# Side-chain swaps in a nanobody against a Tremellales DnaJ protein

The target is a DnaJ domain-containing protein from Tremellales, possibly a single domain of it: MASLLSPLLWSFIPAQLTTTLLPHLSTHLPALFPPSPARTPQYAKNYRNVYTLLITGYLAYTLLQHDTTRGEDLYALLGVSRTVDDEGLKRAFRALSRRYHPDRAGESGGGVFILVRQAYEVLSDPIRRYAYDR

The starting design is a nanobody of 119 residues: QVQLVESGGGLVQAGGSLRLSCTASGRTSSTYQMAWFRQAPGKEREFLATVLLSTGTTYYMDSVKGRFTISRDKGKNTVYLQMDSLKPEDTAVYYCTAEPYGPRPEDYWGQGTQVTVSS

Here is the predicted structure of the unmutated complex.
């Protein structure tokens, strides 16, 4: 229900936040946001700047959250700590591969095996692991 | 509700000075800024200057910067517009406005005071 209304809320909420924040920004940061009544060119400039910052900040937050909170936590998928060493990574991968390999677990295990392999490929490469952990 | 009363308008010769006053009454505790506008006959309403009631910070349009000074009376809900070096082009009805905190544009306007500058 709420997700079906997200596009409408997305359009409305930044506008409401902008008009609510502007008086406080003009009070505390008048050099950046000179005070001005509504329907003046300076107010329109201030509004546009705040609105743009809110949208840009939300998009940046979304991108950062995508990078750091992927739908699958690769360490949790392998059942290991984020501080695991290479040997622990290998051990976990081999144990899960034996359990979920398509030859032993059938078709339903094959999907899990692909995910396990992908997690190991990222975490076993020091460069890709560093990028993932960032 | 906020009510605004302007005073100080009148007839003045070019080069003269005039000081307008605007006093806000009613529910004034939520008022964020007060401003001056003017409207000459046959022209659109023009923003002139504003002052924040909490800090006294001001902002002026270039057309009046250096000639007009807006100020507030701290502790009272009164603002002033000192108009110096008046020109016949400054002839207009001058309006005081009060804008509250919140999402609404300026909500409250005075009745206006006539300023006439003769050549």
């Amino acid at each position: 229900m709420a997700s079906l209304l997200s596009p409408l809320l997305w359009s409305f909420i930044p506008a409401q936040l902008t008009t609510t924040l502007l008086p406080h920004l003009s009070t505390h940061l008048p050099a950046l946001f000179p005070p001005s009544p509504a329907r003046t060119p300076q107010y329109a400039k201030n509004y546009r700047n705040v609105y743009t910052l809110l949208i840009t900040g939300y998009l940046a937050y979304t991108l950062l959250q995508h990078d750091t909170t992927r739908g699958e936590d690769l360490y949790a998928l392998l059942g290991v700590s984020r501080t695991v060493d290479d040997e622990g990574l290998k051990r976990a991968f081999r144990a899960l591969s034996r359990r979920y390999h398509p030859d032993r677990a059938g078709e339903s295990g094959g999907g899990v095996f692909i995910l396990v392999r992908q997690a190991y490929e990222v975490l076993s490469d020091p460069i890709r692991r560093y990028a993932y952990d960032r | 509700q906020v009510q605004l009363v302007e005073s100080g308008g009148g007839l003045v010769q070019a080069g003269g000075s005039l000081r307008l006053s605007c006093t806000a009454s009613g529910r004034t505790s939520s008022t964020y800024q007060m401003a001056w506008f003017r409207q000459a006959p046959g022209k659109e309403r023009e923003f002139l200057a504003t002052v924040l009631l909490s800090t006294g910070t001001t902002y002026y349009m270039d057309s009046v910067k250096g000639r007009f000074t807006i100020s507030r009376d701290k502790g009272k809900n009164t603002v002033y517009l000192q108009m110096d070096s008046l020109k016949p082009e400054d002839t207009a009805v001058y309006y005081c406005t009060a804008e509250p905190y919140g999402p609404r544009p300026e909500d409250y306007w005075g009745q206006g005071t006539q300023v006439t500058v003769s050549s």

Numbering runs sequentially along each chain, with no antibody scheme. All structures and effects on binding are computed rather than measured.

The nanobody sits against a proline-rich target loop. Its framework residues F37 and F47 meet target P37, while T50, L52, T57 and Y59 of CDR2, the second binding loop, gather around target P35. Binder Q33 hydrogen-bonds to the backbone of target S36, and binder Y32 and Y101 rest on target P23 in a nearby helix. Each mutant is compared with the baseline, the best design so far.

Mutant 1. Grafting on Y to M at position 32, T to S at 50, L to Y at 52 and G to Y at 102 greatly loosens the predicted grip. The first three originally cover target P23, T27, P35 and P37, while G102 grazes target T19. The mutant has no reliable placement, and no single swap can be blamed.

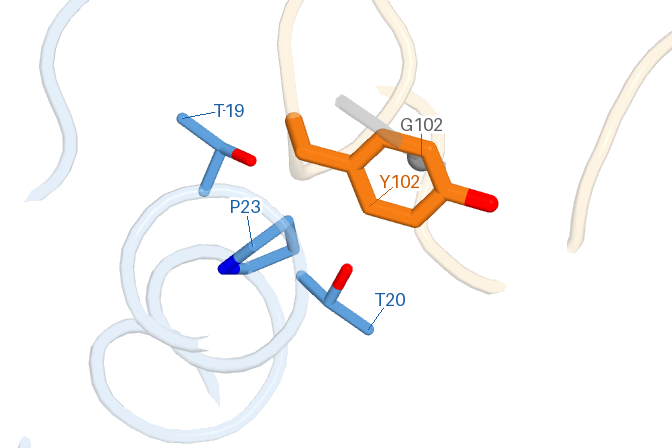
G to Y at 102, overlaid on the baseline pose by target T19, T20 and P23, with the old side chain gray, the new orange and the target's residues blue. These views use one predicted model apiece and draw its polar contacts as dashes; the text goes by what most predictions agree on, which may be fewer bonds.

Mutant 2. When you put Q to F at position 33 into CDR1, predicted affinity falls sharply. Phenylalanine cannot make glutamine's hydrogen bond to the target S36 backbone. That loss, or the ring's bulk, may explain why no convincing complex forms.

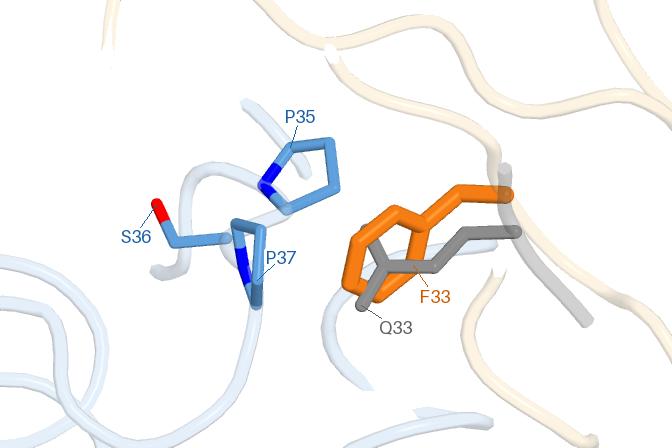
Q to F at 33, with target P35, S36 and P37.

Mutant 3. Bearing S to N at position 54, the binder is predicted to bind about as strongly. Both small polar side chains only brush target T27 from CDR2, suggesting a peripheral site. Binder F37 picks up target T40, but the baseline stays.

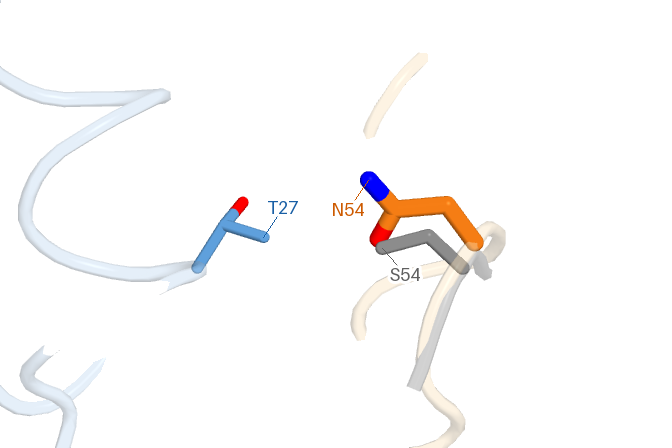
S to N at 54, with target T27.

Mutant 4. With E to D at position 99, the nanobody is expected to associate more readily. In CDR3, glutamate skims target S36, P37 and A38, whereas aspartate settles against P37. Binder A35 also gains contact with target P37, and binder W109 with target R39. Keeping the charge on a shorter side chain probably lets the target loop seat closer. This becomes the baseline.

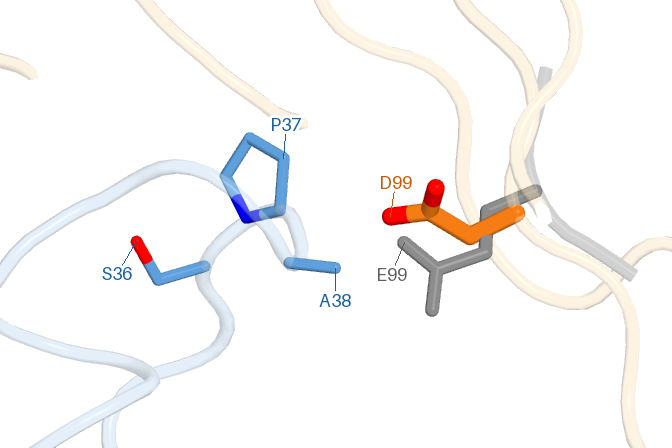
E to D at 99, with target S36, P37 and A38.

Mutant 5. If you swap L to S at position 52, Y to D at 59, D to F at 99 and R to T at 104, predicted binding goes far down. Binder L52 and Y59 had enclosed target P35, D99 had met target P37, and R104 had grazed target Q16 and T19. Stripping nonpolar surface from CDR2 could contribute, but there is no dependable pose to check.

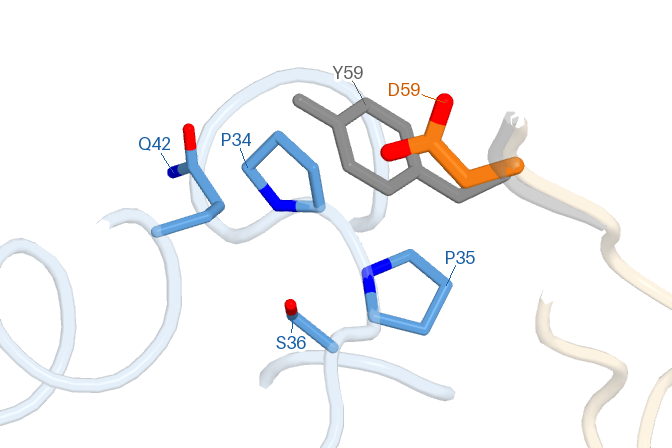
Y to D at 59, overlaid on the baseline pose by target P34, P35, S36 and Q42.

Mutant 6. Grafting L to R at position 52 onto the baseline severely weakens its modelled grip. Leucine lies between target S26 and P35; with arginine, the binder cannot be placed with confidence. A long, charged side chain probably suits the proline's nonpolar ring poorly.

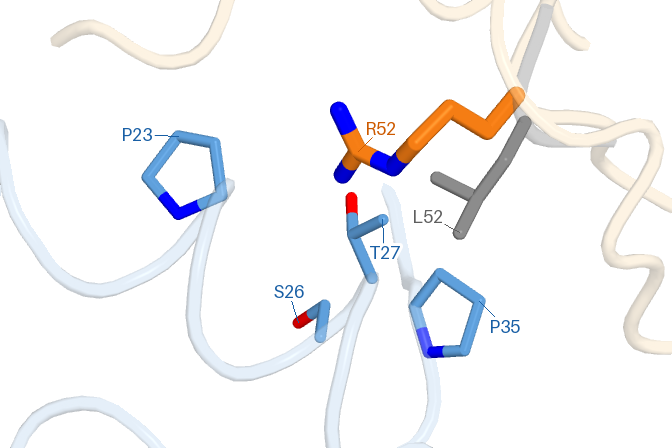
L to R at 52, with target P23, S26, T27 and P35.

Mutant 7. When you put P to V at position 100 into CDR3, predicted affinity rises. Neither residue touches the target consistently, though binder Q33 now nestles against target S36 as well as hydrogen-bonding to it. Releasing proline's backbone constraint may help neighbouring residues settle. V100 joins the baseline.

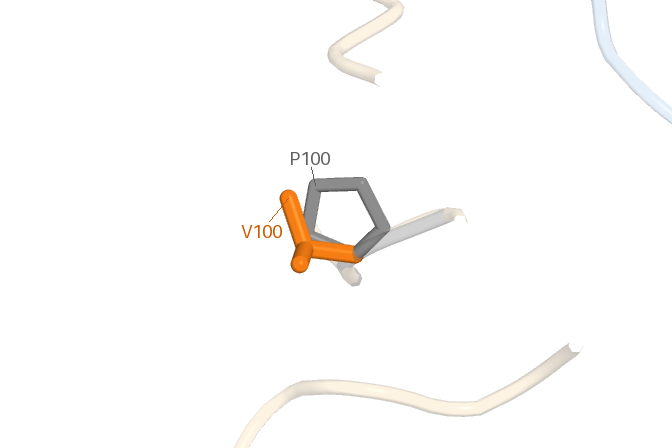
P to V at 100, with no target residue near enough to draw.

Mutant 8. Bearing Q to N at position 33, L to I at 52, T to I at 57 and D to E at 107, the binder is predicted to bind far less strongly. No trustworthy pose emerges. The old residues supply the hydrogen bond to target S36, packing around target P35 and a salt bridge to target R39. Even modest changes in length or branching may upset such contacts, though the swaps cannot be judged separately.

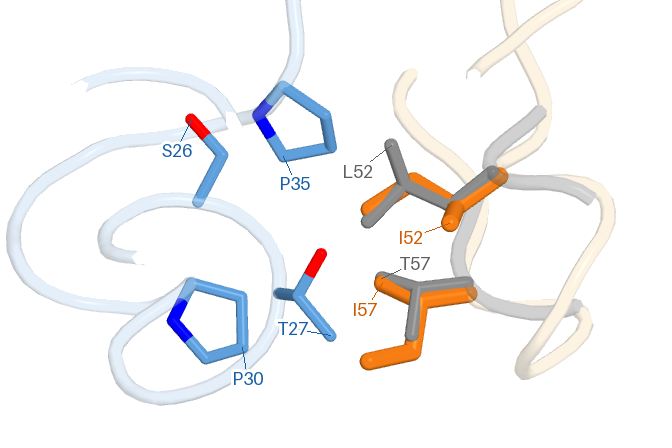
L to I at 52 and T to I at 57, with target S26, T27, P30 and P35.

Mutant 9. With T to V at position 50, L to Y at 52, D to K at 99 and G to E at 102, the nanobody is expected to associate far less readily. These swaps add bulk beside target P35, reverse a charge near target P37 and put an acid by target T19 and T20. Any could matter, and the new contacts are too uncertain to read.

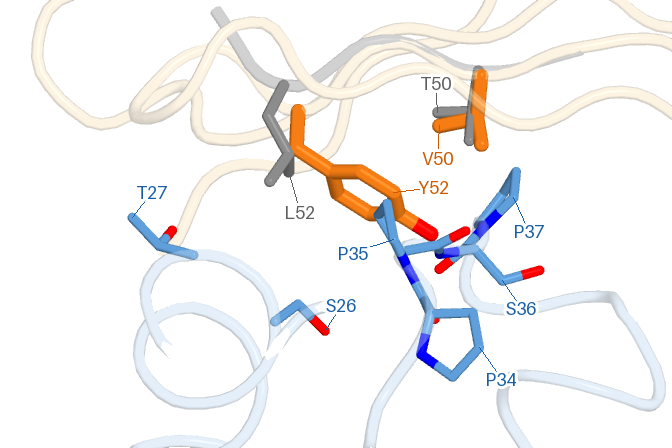
L to Y at 52 and T to V at 50, overlaid on the baseline pose by target S26, T27 and P34 through P37.

Mutant 10. If you swap P to T at position 105, predicted binding goes up. The CDR3 proline leans on target T19; threonine instead lies against target Y43 and hydrogen-bonds to it. That bond plausibly supplies the gain, even though binder R45 now approaches the similarly positive target R39. T105 is carried forward.

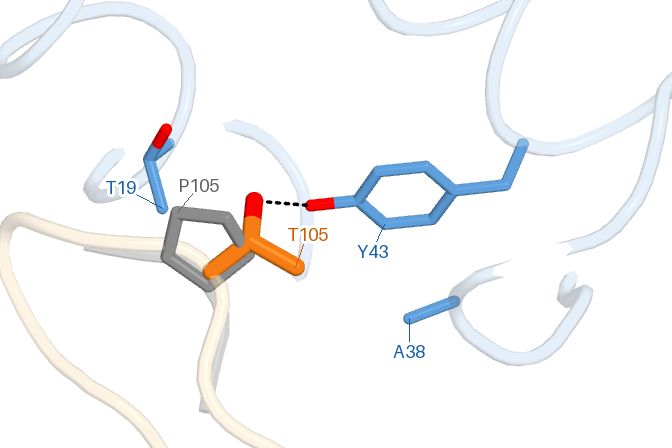
P to T at 105, with target T19, A38 and Y43.

Mutant 11. Grafting on S to T at position 54 leaves the predicted grip about the same. Threonine, like serine, hardly reaches target T27. Binder R45 moves away from target R39 while binder T50 loses target P35, changes that may offset each other. The baseline keeps serine.

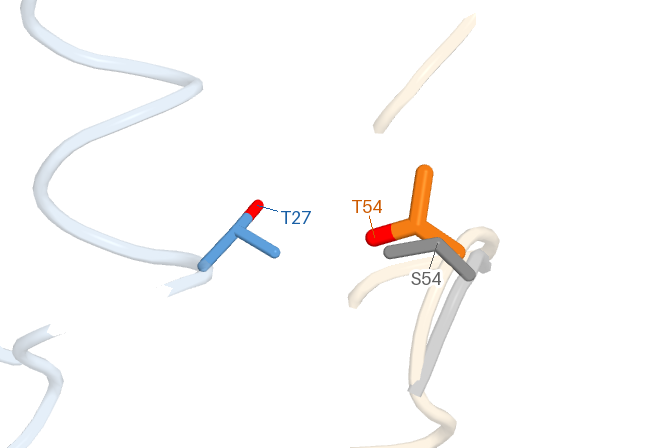
S to T at 54, with target T27.

Mutant 12. When you put R to H at position 104 into CDR3, computed affinity roughly holds. Arginine grazes target T19, and histidine grazes target Q16 and T19, so a full positive charge seems unnecessary here. The swap is not kept.

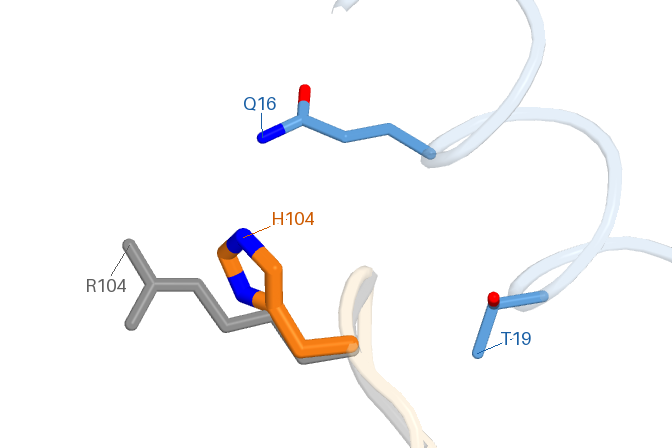
R to H at 104, with target Q16 and T19.

Mutant 13. Bearing T to K at position 57, Y to F at 59, D to N at 99 and P to V at 103, the binder is predicted to bind much more weakly. The original CDR2 pair covers target P35, D99 meets target P37, and P103 meets target Q16. Without a credible new pose, the contacts cannot identify the cause.

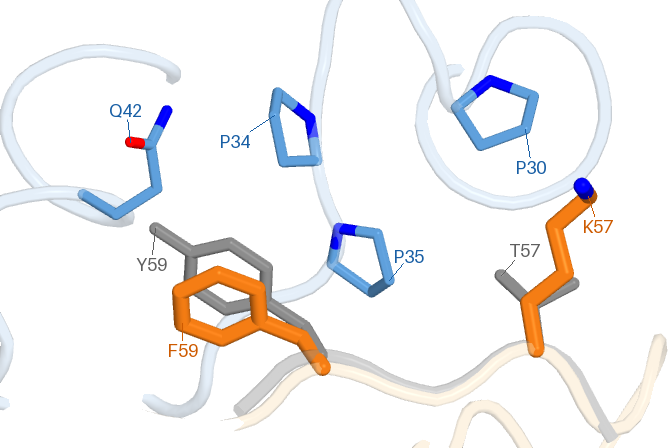
Y to F at 59 and T to K at 57, overlaid on the baseline pose by target P30, P34, P35 and Q42.

Mutant 14. With G to F at position 102, the nanobody is expected to associate much less readily. Glycine just reaches target T19 and T20, and the mutant finds no settled placement. There may be no room for a ring beside the helix, or CDR3 may need glycine's flexibility.

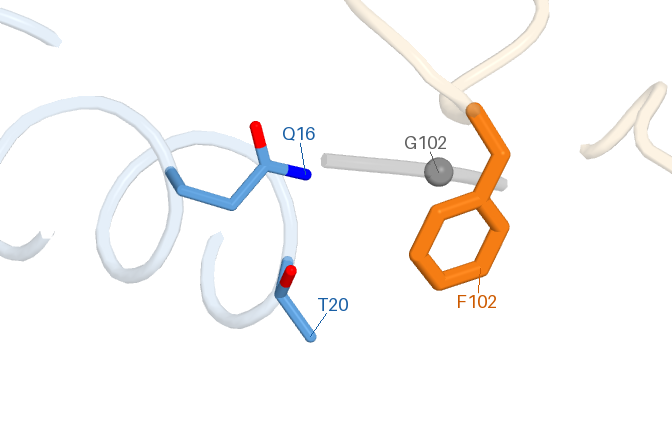
G to F at 102, with target Q16 and T20.

Mutant 15. If you swap T to W at position 97, predicted binding drops steeply. At the base of CDR3, tryptophan presses on target P37, which threonine only brushes. Binder T57 gains target P30 and binder R45 leaves target R39, but binder A35 and F37 lose target P37 and T40, respectively. The large ring probably pushes the target loop out of its seat.

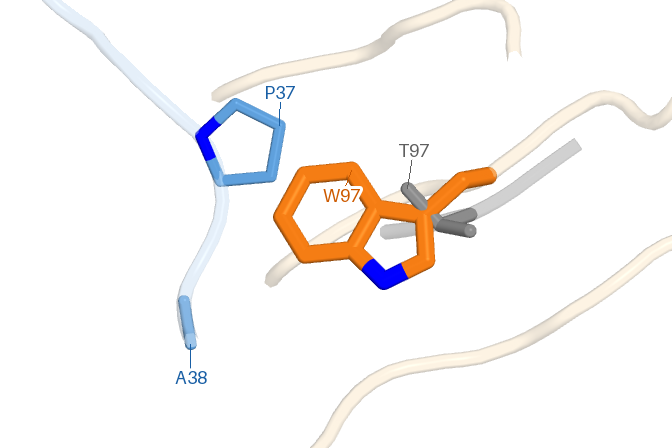
T to W at 97, with target P37 and A38.

Mutant 16. Grafting on T to I at position 31, Y to Q at 59, R to V at 104 and E to L at 106 improves the predicted grip. Binder Q59 keeps target P35 but gives up P34 and Q42, position 104 still skims target T19, and positions 31 and 106 make no lasting contact before or after. Binder T50 also loses target P35, and binder Y101 loses target H24. These contacts do not explain the gain, and all four swaps are kept together.

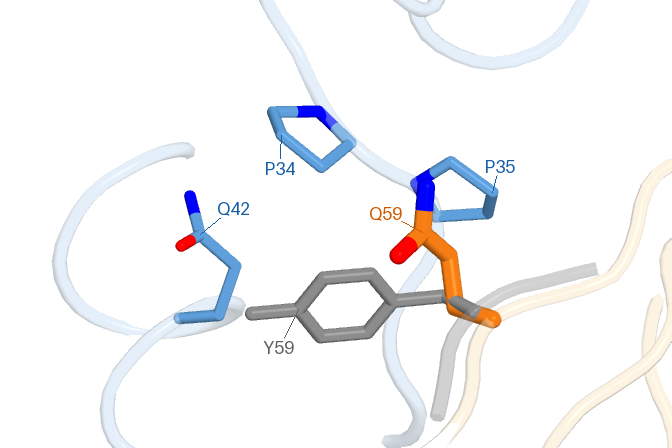
Y to Q at 59, with target P34, P35 and Q42.

The best design is mutant 16, which also inherits D99, V100 and T105: QVQLVESGGGLVQAGGSLRLSCTASGRTSSIYQMAWFRQAPGKEREFLATVLLSTGTTQYMDSVKGRFTISRDKGKNTVYLQMDSLKPEDTAVYYCTADVYGPVTLDYWGQGTQVTVSS

It is predicted to bind far better than the start, with moderate confidence in its interface.

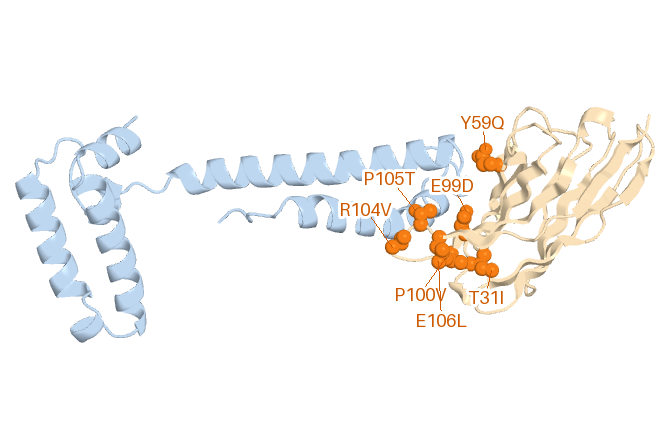
The final complex, with the target pale blue, the binder pale orange and side chains that differ from the start as orange spheres.

The predictions favor a binder that cradles the target's proline-rich loop, with aromatic F37 and F47 and small A35 and T50 around target P37, leucine at 52 against target P35, and glutamine at 33 bonding to the target S36 backbone. In CDR3 they favor a short acid at 99, which in the final design hydrogen-bonds to the target A38 backbone, valine over proline at 100, and threonine at 105 to reach target Y43. The best design also retains acidic D107 against target R39 and tyrosines 32 and 101 on target P23. Binder positions 54 and 104 appear tolerant. The predictions argue against arginine at 52 and against large aromatic side chains at 33, 97 and 102.